# Side-chain swaps in a nanobody against a Cellulomonas CPCC domain protein

The target was a cysteine-rich CPCC domain-containing protein from Cellulomonas, possibly a single domain of it: MAGAYGWTTAPDADACRVCGWDLGEPGWTQEPQYVICPCCGAEAGVDDLDERMARAYLIRWIAGGGRWFAAAERPARWSLTSHLSRVGLSVSRAEFPRS

The starting binder was a 126-residue nanobody (VHH): QVQLVESGGGLVQAGDSLRLSCAASGRTSSIKFMGWFRQALGKEREFVAVINWYSGETYYTDSVKGRFTISRDNAKNTVYLQMNSLKPEDTAVYYCARVRGPFPSLSDLLDLADYWGQGTQVTVSS

Predicted starting complex, target first:
Amino acid sequence: MAGAYGWTTAPDADACRVCGWDLGEPGWTQEPQYVICPCCGAEAGVDDLDERMARAYLIRWIAGGGRWFAAAERPARWSLTSHLSRVGLSVSRAEFPRS
Amino acid sequence: QVQLVESGGGLVQAGDSLRLSCAASGRTSSIKFMGWFRQALGKEREFVAVINWYSGETYYTDSVKGRFTISRDNAKNTVYLQMNSLKPEDTAVYYCARVRGPFPSLSDLLDLADYWGQGTQVTVSS
């Protein structure tokens, strides 16, 4: 149902529903705000309408190496491994799309 | 929805250069990646180049590396393909497409293209 970062529209919910990055603004309130996550590139209201969609996006993003979508906004000390550990997300190799 | 219109195709000789343009209109705020694909007569459509619309990062199929350059002008919602040192093997219909991200490998790009232009013919004579 909800991932580690929650699948709610609670006020002040600033975390990207796909990757858990702090958007600095709500991606969702009671309605999607259509914010594009600078980290994973997911658009609130487009890529994250339910847990299945968000999980599929996450898997593709991680399988591609977790590259920052808006590279200029990437913090200097950021790493994919550290980020995923902090937000409580993981993807097994069995979940990766076949190439 | 996004509408894509290619231009700049034509007949050229081997060794020549050609620049393709693709103007995007409609819901352009949803563009994350744009790409060029091509289809030669009797062959399957194949990936050529893709660009991250926001970062400017680019990716190419091996056969065009060093000869082709994808670029974009975000203010004009336009993506370009500069094709240098053209070979007869580059003869194809070239398509612009919006590509959904993320893509784990370049082999996923064709399946992730969801809005296509009409195509522009490039013919390279020997």
């Amino acid at each position: 149902m909800a991932g580690a970062y929650g699948w709610t529209t609670a006020p002040d919910a600033d975390a990207c529903r796909v990757c858990g990055w702090d958007l600095g603004e709500p991606g969702w309130t009671q309605e999607p705000q259509y914010v594009i996550c600078p980290c994973c590139g997911a658009e609130a209201g487009v890529d994250d309408l339910d847990e299945r969609m968000a999980r599929a996006y996450l898997i593709r993003w991680i399988a591609g190496g977790g590259r920052w979508f808006a590279a200029a906004e990437r913090p200097a000390r950021w790493s994919l491994t550290s980020h995923l550990s902090r937000v409580g997300l993981s993807v097994s190799r069995a979940e990766f799309p076949r190439s | 929805q996004v509408q894509l219109v290619e231009s700049g195709g034509g007949l050229v000789q081997a060794g020549d250069s050609l620049r393709l343009s693709c103007a995007a209109s409609g819901r352009t705020s949803s563009i994350k990646f744009m790409g060029w694909f091509r289809q030669a007569l009797g062959k399957e459509r194949e990936f050529v180049a893709v660009i991250n619309w926001y970062s400017g990062e680019t990716y190419y199929t091996d056969s065009v590396k060093g000869r082709f350059t994808i670029s974009r002008d975000n203010a004009k919602n336009t993506v370009y393909l500069q094709m240098n040192s053209l070979k007869p093997e580059d003869t194809a219909v070239y398509y612009c497409a919006r590509v959904r991200g993320p893509f784990p490998s370049l082999s996923d790009l064709l399946d992730l293209a969801d809005y296509w232009g009409q195509g522009t013919q490039v013919t390279v004579s020997s």

All structures and outcomes here were computed, and none was measured. Residues are numbered sequentially along each chain, not by an antibody scheme.

The site combined a helix, short strands and loops. The binder's K32 and F33 (CDR1) and N52 and Y54 (CDR2) gathered around target loop residue F69, while P102 and P104 (CDR3) lay against the helix bearing target Y57, R60, W61 and A63. Salt bridges joined binder R27, K32 and E57 to target E43, D47 and R67, respectively. Each candidate was built from the current lead, initially this starting design, and compared with it.

## 1. P104A and S107D

The CDR3 swaps P104A and S107D together ranked worse than the starting design. P104 had rested against target R60 and A63, whereas S107 had no lasting contact. The candidate could not be placed reliably on the target, and either the loss of proline's rigid ring or the added negative charge may have been responsible.

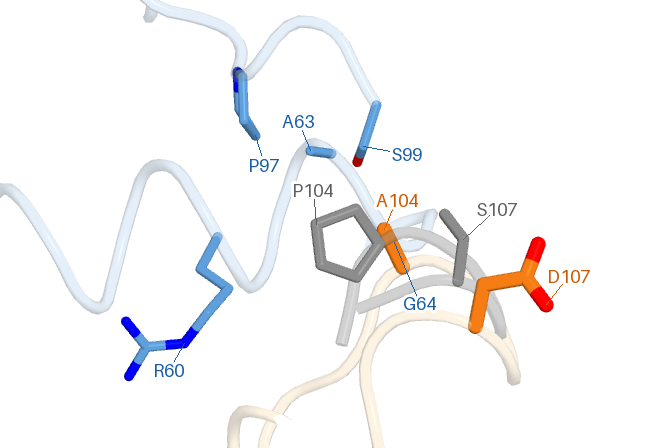
P104A and S107D with target R60, A63, G64, P97 and S99, showing old side chains in gray, new ones in orange and target residues in blue. Each close-up shows one of several predicted models, with close polar atoms joined by dashes; a bond that most other predictions lack is treated as absent in the text.

## 2. S55I

With S55I in CDR2, the candidate scored below the current lead. The small serine had only grazed target F69 and A71, and with isoleucine the binding mode became uncertain. This edge of the site may have little room for a bulky hydrophobic group.

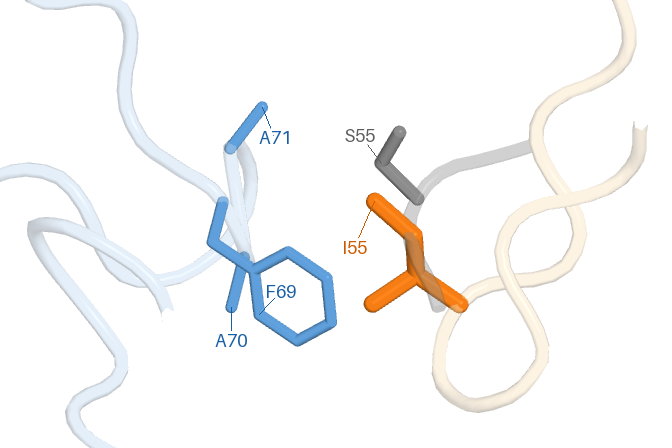
S55I beside target F69, A70 and A71.

## 3. P104V

P104V ranked about level with the current lead and was not adopted. Valine kept proline's contact with target A63 but not R60, while binder Y54 gained one with target I36. The proline ring itself therefore seemed dispensable.

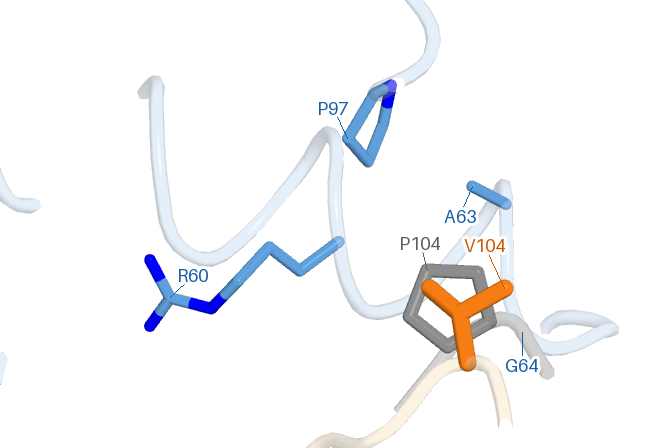
P104V with target R60, A63, G64 and P97.

## 4. E57G

The CDR2 swap E57G was expected to give a weaker binder. The glutamate had formed a salt bridge with target R67, and no dependable pose emerged without it. Glycine removes the charge and loosens the backbone, and either effect could have mattered.

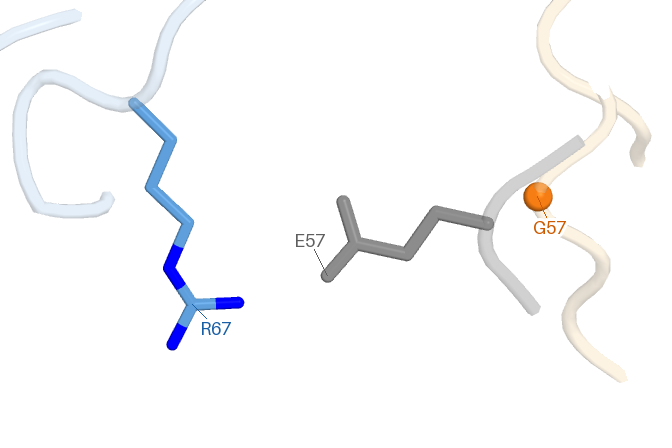
E57G and target R67.

## 5. F33Y and G101K

Pairing F33Y in CDR1 with G101K in CDR3 ranked worse. F33 had lain against target F69, and G101 had brushed target Y57 and R60. The new complex was unresolved, leaving it open whether the added hydroxyl or a long positive side chain near R60 did the harm.

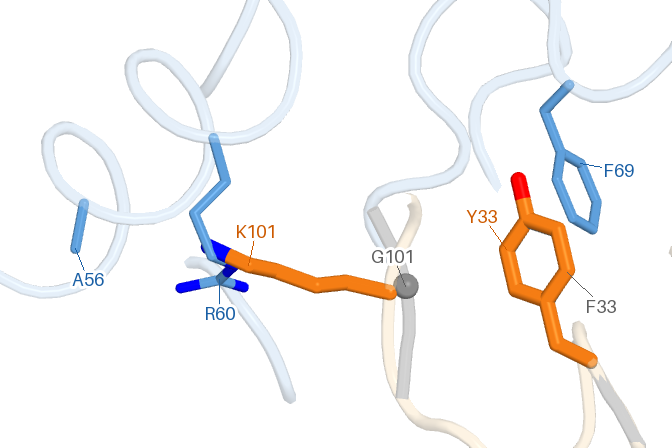
G101K and F33Y laid onto the earlier design's pose, with target A56, R60 and F69.

## 6. N52W

N52W scored far below the current lead. This CDR2 asparagine both touched target F69 and hydrogen-bonded to its backbone. Tryptophan, which yielded no trustworthy pose, was probably too large to reproduce that close polar fit.

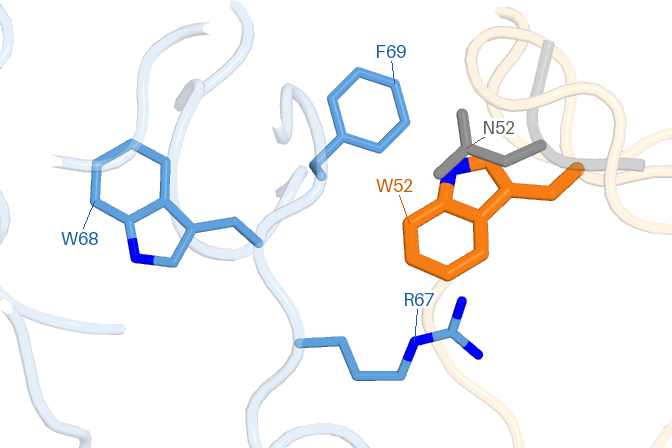
N52W with target R67, W68 and F69.

## 7. P104I

P104I ranked better and became the current lead. Where proline had met target R60 and A63, isoleucine met A63, G64 and P97. One carbon larger than valine, it apparently reached across from the helix to the P97 loop, covering a nonpolar patch well suited to an aliphatic side chain.

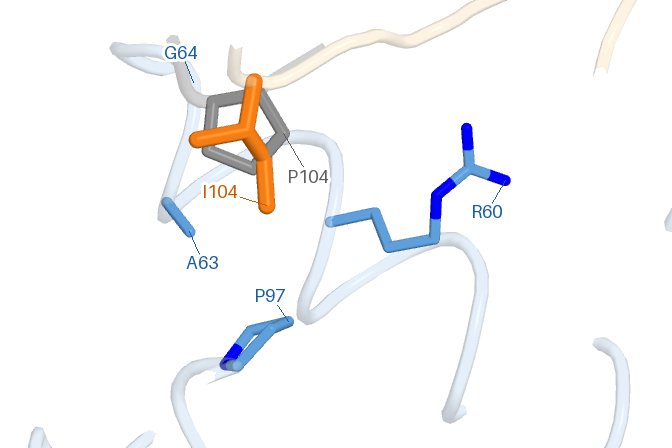
P104I with target R60, A63, G64 and P97.

## 8. F33I

The F33I candidate was predicted to be a far weaker binder. Phenylalanine had sat against target F69, and the isoleucine version found no well-defined position on the target. Both side chains are hydrophobic, so the flat aromatic shape was probably what counted.

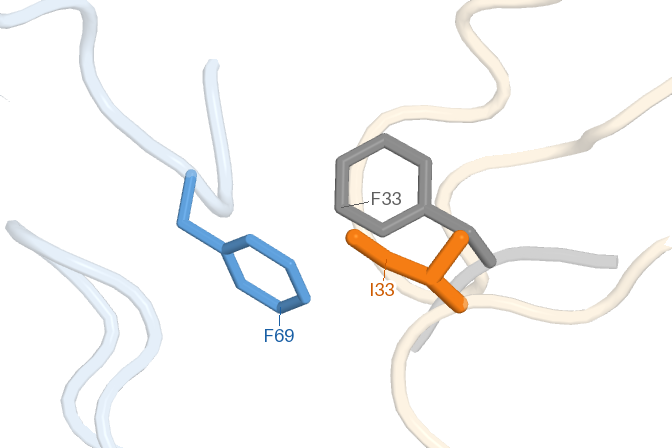
F33I and target F69.

## 9. K32F

K32F ranked far worse than the current lead. The lysine had contacted target I36 and F69, hydrogen-bonded to the backbone of G41 and formed a salt bridge with D47. Phenylalanine offers nonpolar surface but neither polar interaction, which plausibly explains why the pose became unreliable.

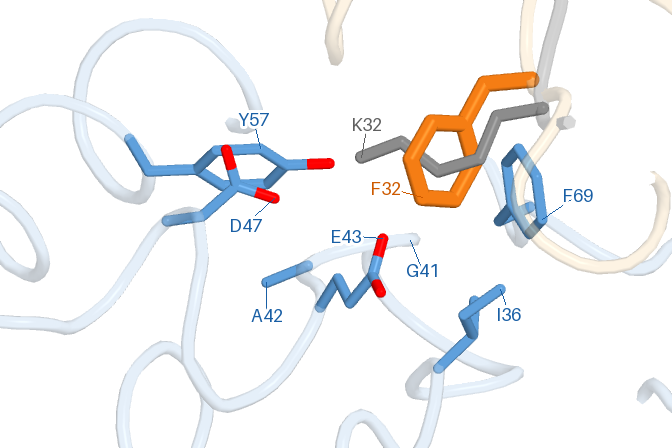
K32F with target I36, G41, A42, E43, D47, Y57 and F69.

## 10. E57D and P102S

Combined, E57D and P102S scored far below the current lead, and the complex could not be modelled with confidence. Aspartate keeps the charge that paired with target R67 but has less reach. Serine lacks the ring that nestled against target Y57, R60 and W61. Their separate costs remained unknown.

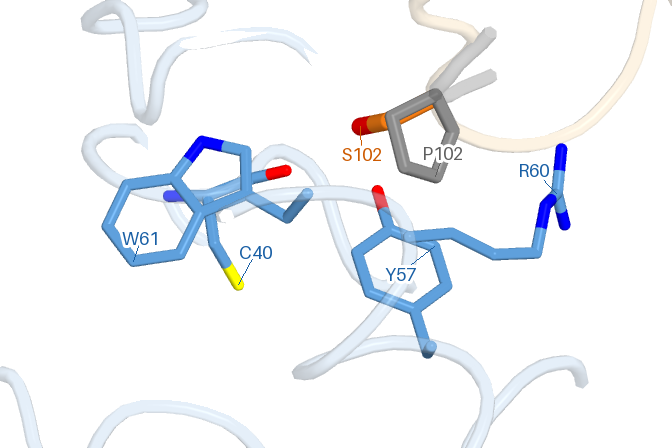
P102S laid onto the earlier design's pose, with target C40, Y57, R60 and W61.

## 11. F103W

F103W in CDR3 ranked far better and was carried forward alongside I104. Phenylalanine had lightly touched target G64, and tryptophan made only slight contact with R60 and G64, while binder Y54 lost a contact with target A70. These changes did not explain so large a gain, though the bigger ring may have steadied the loop.

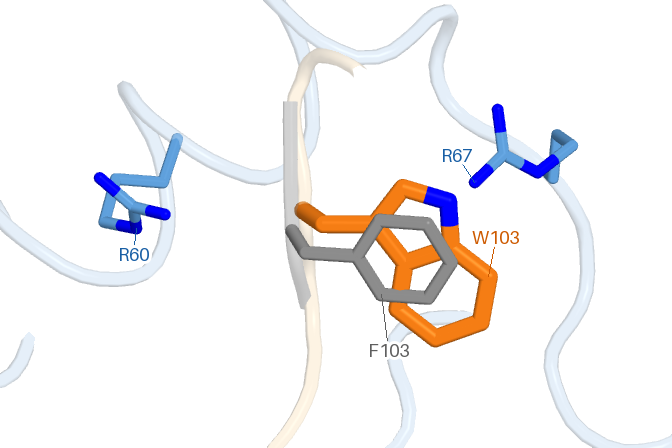
F103W with target R60 and R67.

## 12. I104F

With I104F, the candidate was expected to be a far weaker binder. Phenylalanine still reached target A63 and P97 but lost G64. Elsewhere, binder Y54 met target A70 and binder R100 paired with target D47, while the salt bridge from binder R27 to target E43 disappeared. The ring may have been too bulky for the patch, shifting the wider interface.

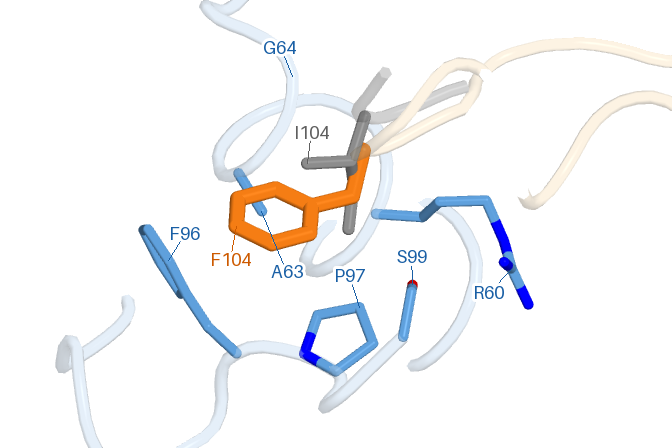
I104F with target R60, A63, G64, F96, P97 and S99.

## 13. N52I and I104P

N52I together with the reversion I104P ranked far worse and left the pose in doubt. Isoleucine at 52 cannot offer a side-chain hydrogen bond to the target F69 backbone. Proline at 104 undid the earlier gain at target G64 and P97, so both swaps may have contributed.

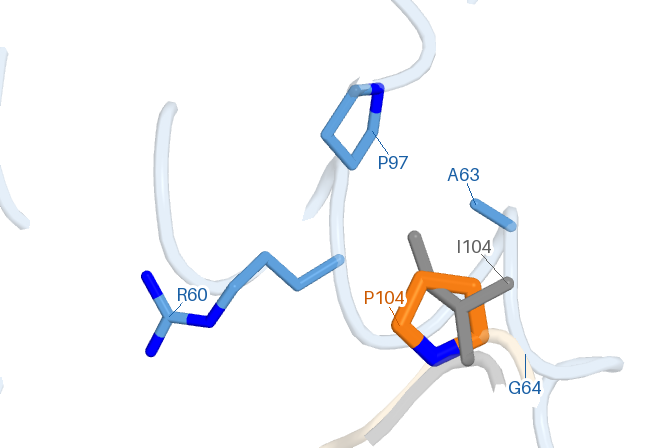
I104P with target R60, A63, G64 and P97.

## 14. N52Q and P102R

The candidate carrying N52Q and P102R scored far below the current lead, with no credible placement. Glutamine moves the amide that bonded to target F69 one carbon further out. Arginine brings positive charge near target R60, replacing a proline that contacted Y57, R60 and W61 and made a backbone hydrogen bond to R60. Neither effect was isolated.

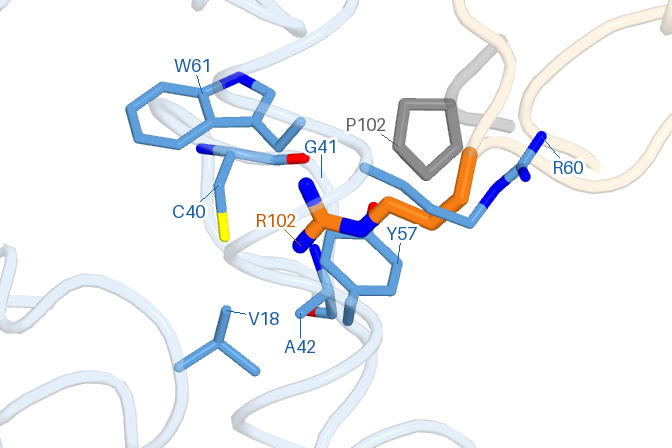
P102R laid onto the earlier design's pose, with target V18, C40, G41, A42, Y57, R60 and W61.

## 15. Y54I and L109F

Y54I in CDR2 and L109F in CDR3 together ranked better, and both joined the current lead. Isoleucine kept tyrosine's contact with target F69 and added A70, a small nonpolar partner. Position 109 had no persistent target contact before or after. Binder W103 now lay against target R67 and made a backbone hydrogen bond to it. Neither swap could be credited alone.

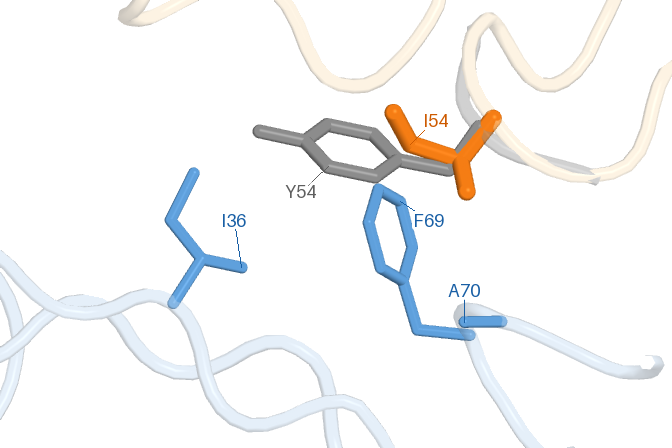
Y54I with target I36, F69 and A70.

## 16. F33M

F33M was predicted to give a weaker binder. The pose survived, but methionine only skimmed target F69, against which phenylalanine had sat closely. As with isoleucine, hydrophobicity without a ring seemed insufficient.

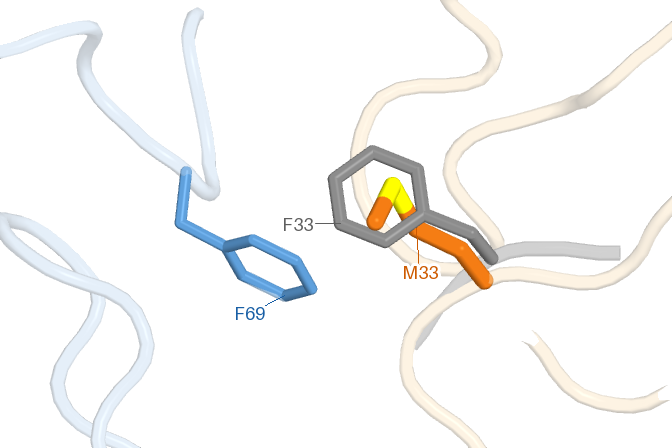
F33M and target F69.

## 17. N52V

The N52V candidate scored below the current lead. Valine preserved the contact with target F69 but lost the hydrogen bond to its backbone. Because the two side chains are similar in size, this pointed to a real contribution from asparagine's amide.

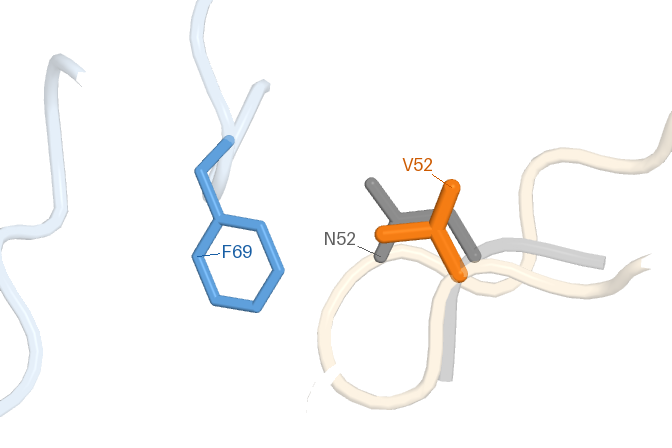
N52V and target F69.

## 18. S55M and G101R

S55M with G101R ranked far worse, and no convincing pose was found. S55 had just reached target F69 and A71, and G101 had grazed target Y57. Both swaps put long side chains where small residues skirted the target, so crowding was plausible, although it could not be assigned to either.

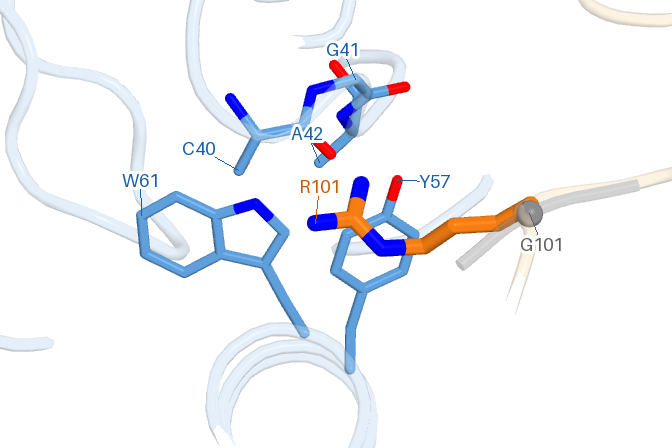
G101R laid onto the earlier design's pose, with target C40, G41, A42, Y57 and W61.

## Final design

The best design was candidate 15, carrying Y54I, F103W, P104I and L109F. It ranked far better than the start, and its interface was predicted with confidence.

Its sequence was: QVQLVESGGGLVQAGDSLRLSCAASGRTSSIKFMGWFRQALGKEREFVAVINWISGETYYTDSVKGRFTISRDNAKNTVYLQMNSLKPEDTAVYYCARVRGPWISLSDFLDLADYWGQGTQVTVSS

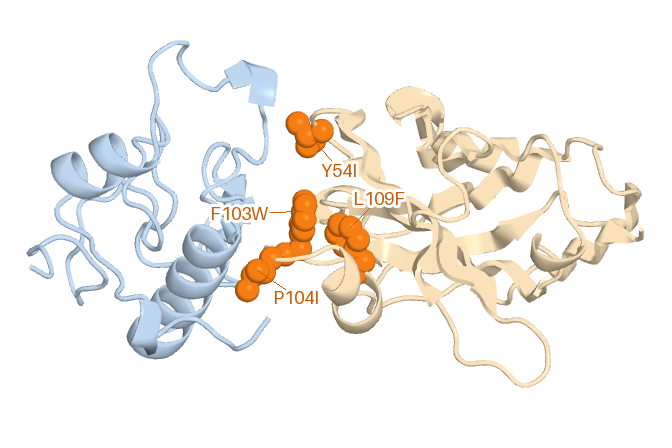
The whole final complex, with the target in pale blue, the binder in pale orange and side chains that differ from the start as orange spheres.

## What the target wants from a binder

Around target F69, the predictions favored an aromatic phenylalanine at binder position 33, a short hydrogen-bonding asparagine at 52, and lysine at 32, which also reached target I36, G41 and D47. Isoleucine at 54 covered target F69 and A70, though its benefit was seen only together with L109F. Glutamate at 57 was preferred to glycine, even though its salt bridge with target R67 was not among the final design's main contacts.

Along the target helix, the favored CDR3 had proline at 102 against Y57, R60 and W61, tryptophan at 103 beside R67, and isoleucine at 104 spanning A63, G64 and P97, with a backbone hydrogen bond to R67. Position 104 appeared to need a medium-sized aliphatic group, since valine brought no gain and phenylalanine a large loss.

The predictions argued against removing the ring at binder position 33, replacing K32 or N52 with hydrophobic residues, and enlarging S55. Replacing G101 or P102 also looked unfavorable, although that evidence came only from paired swaps.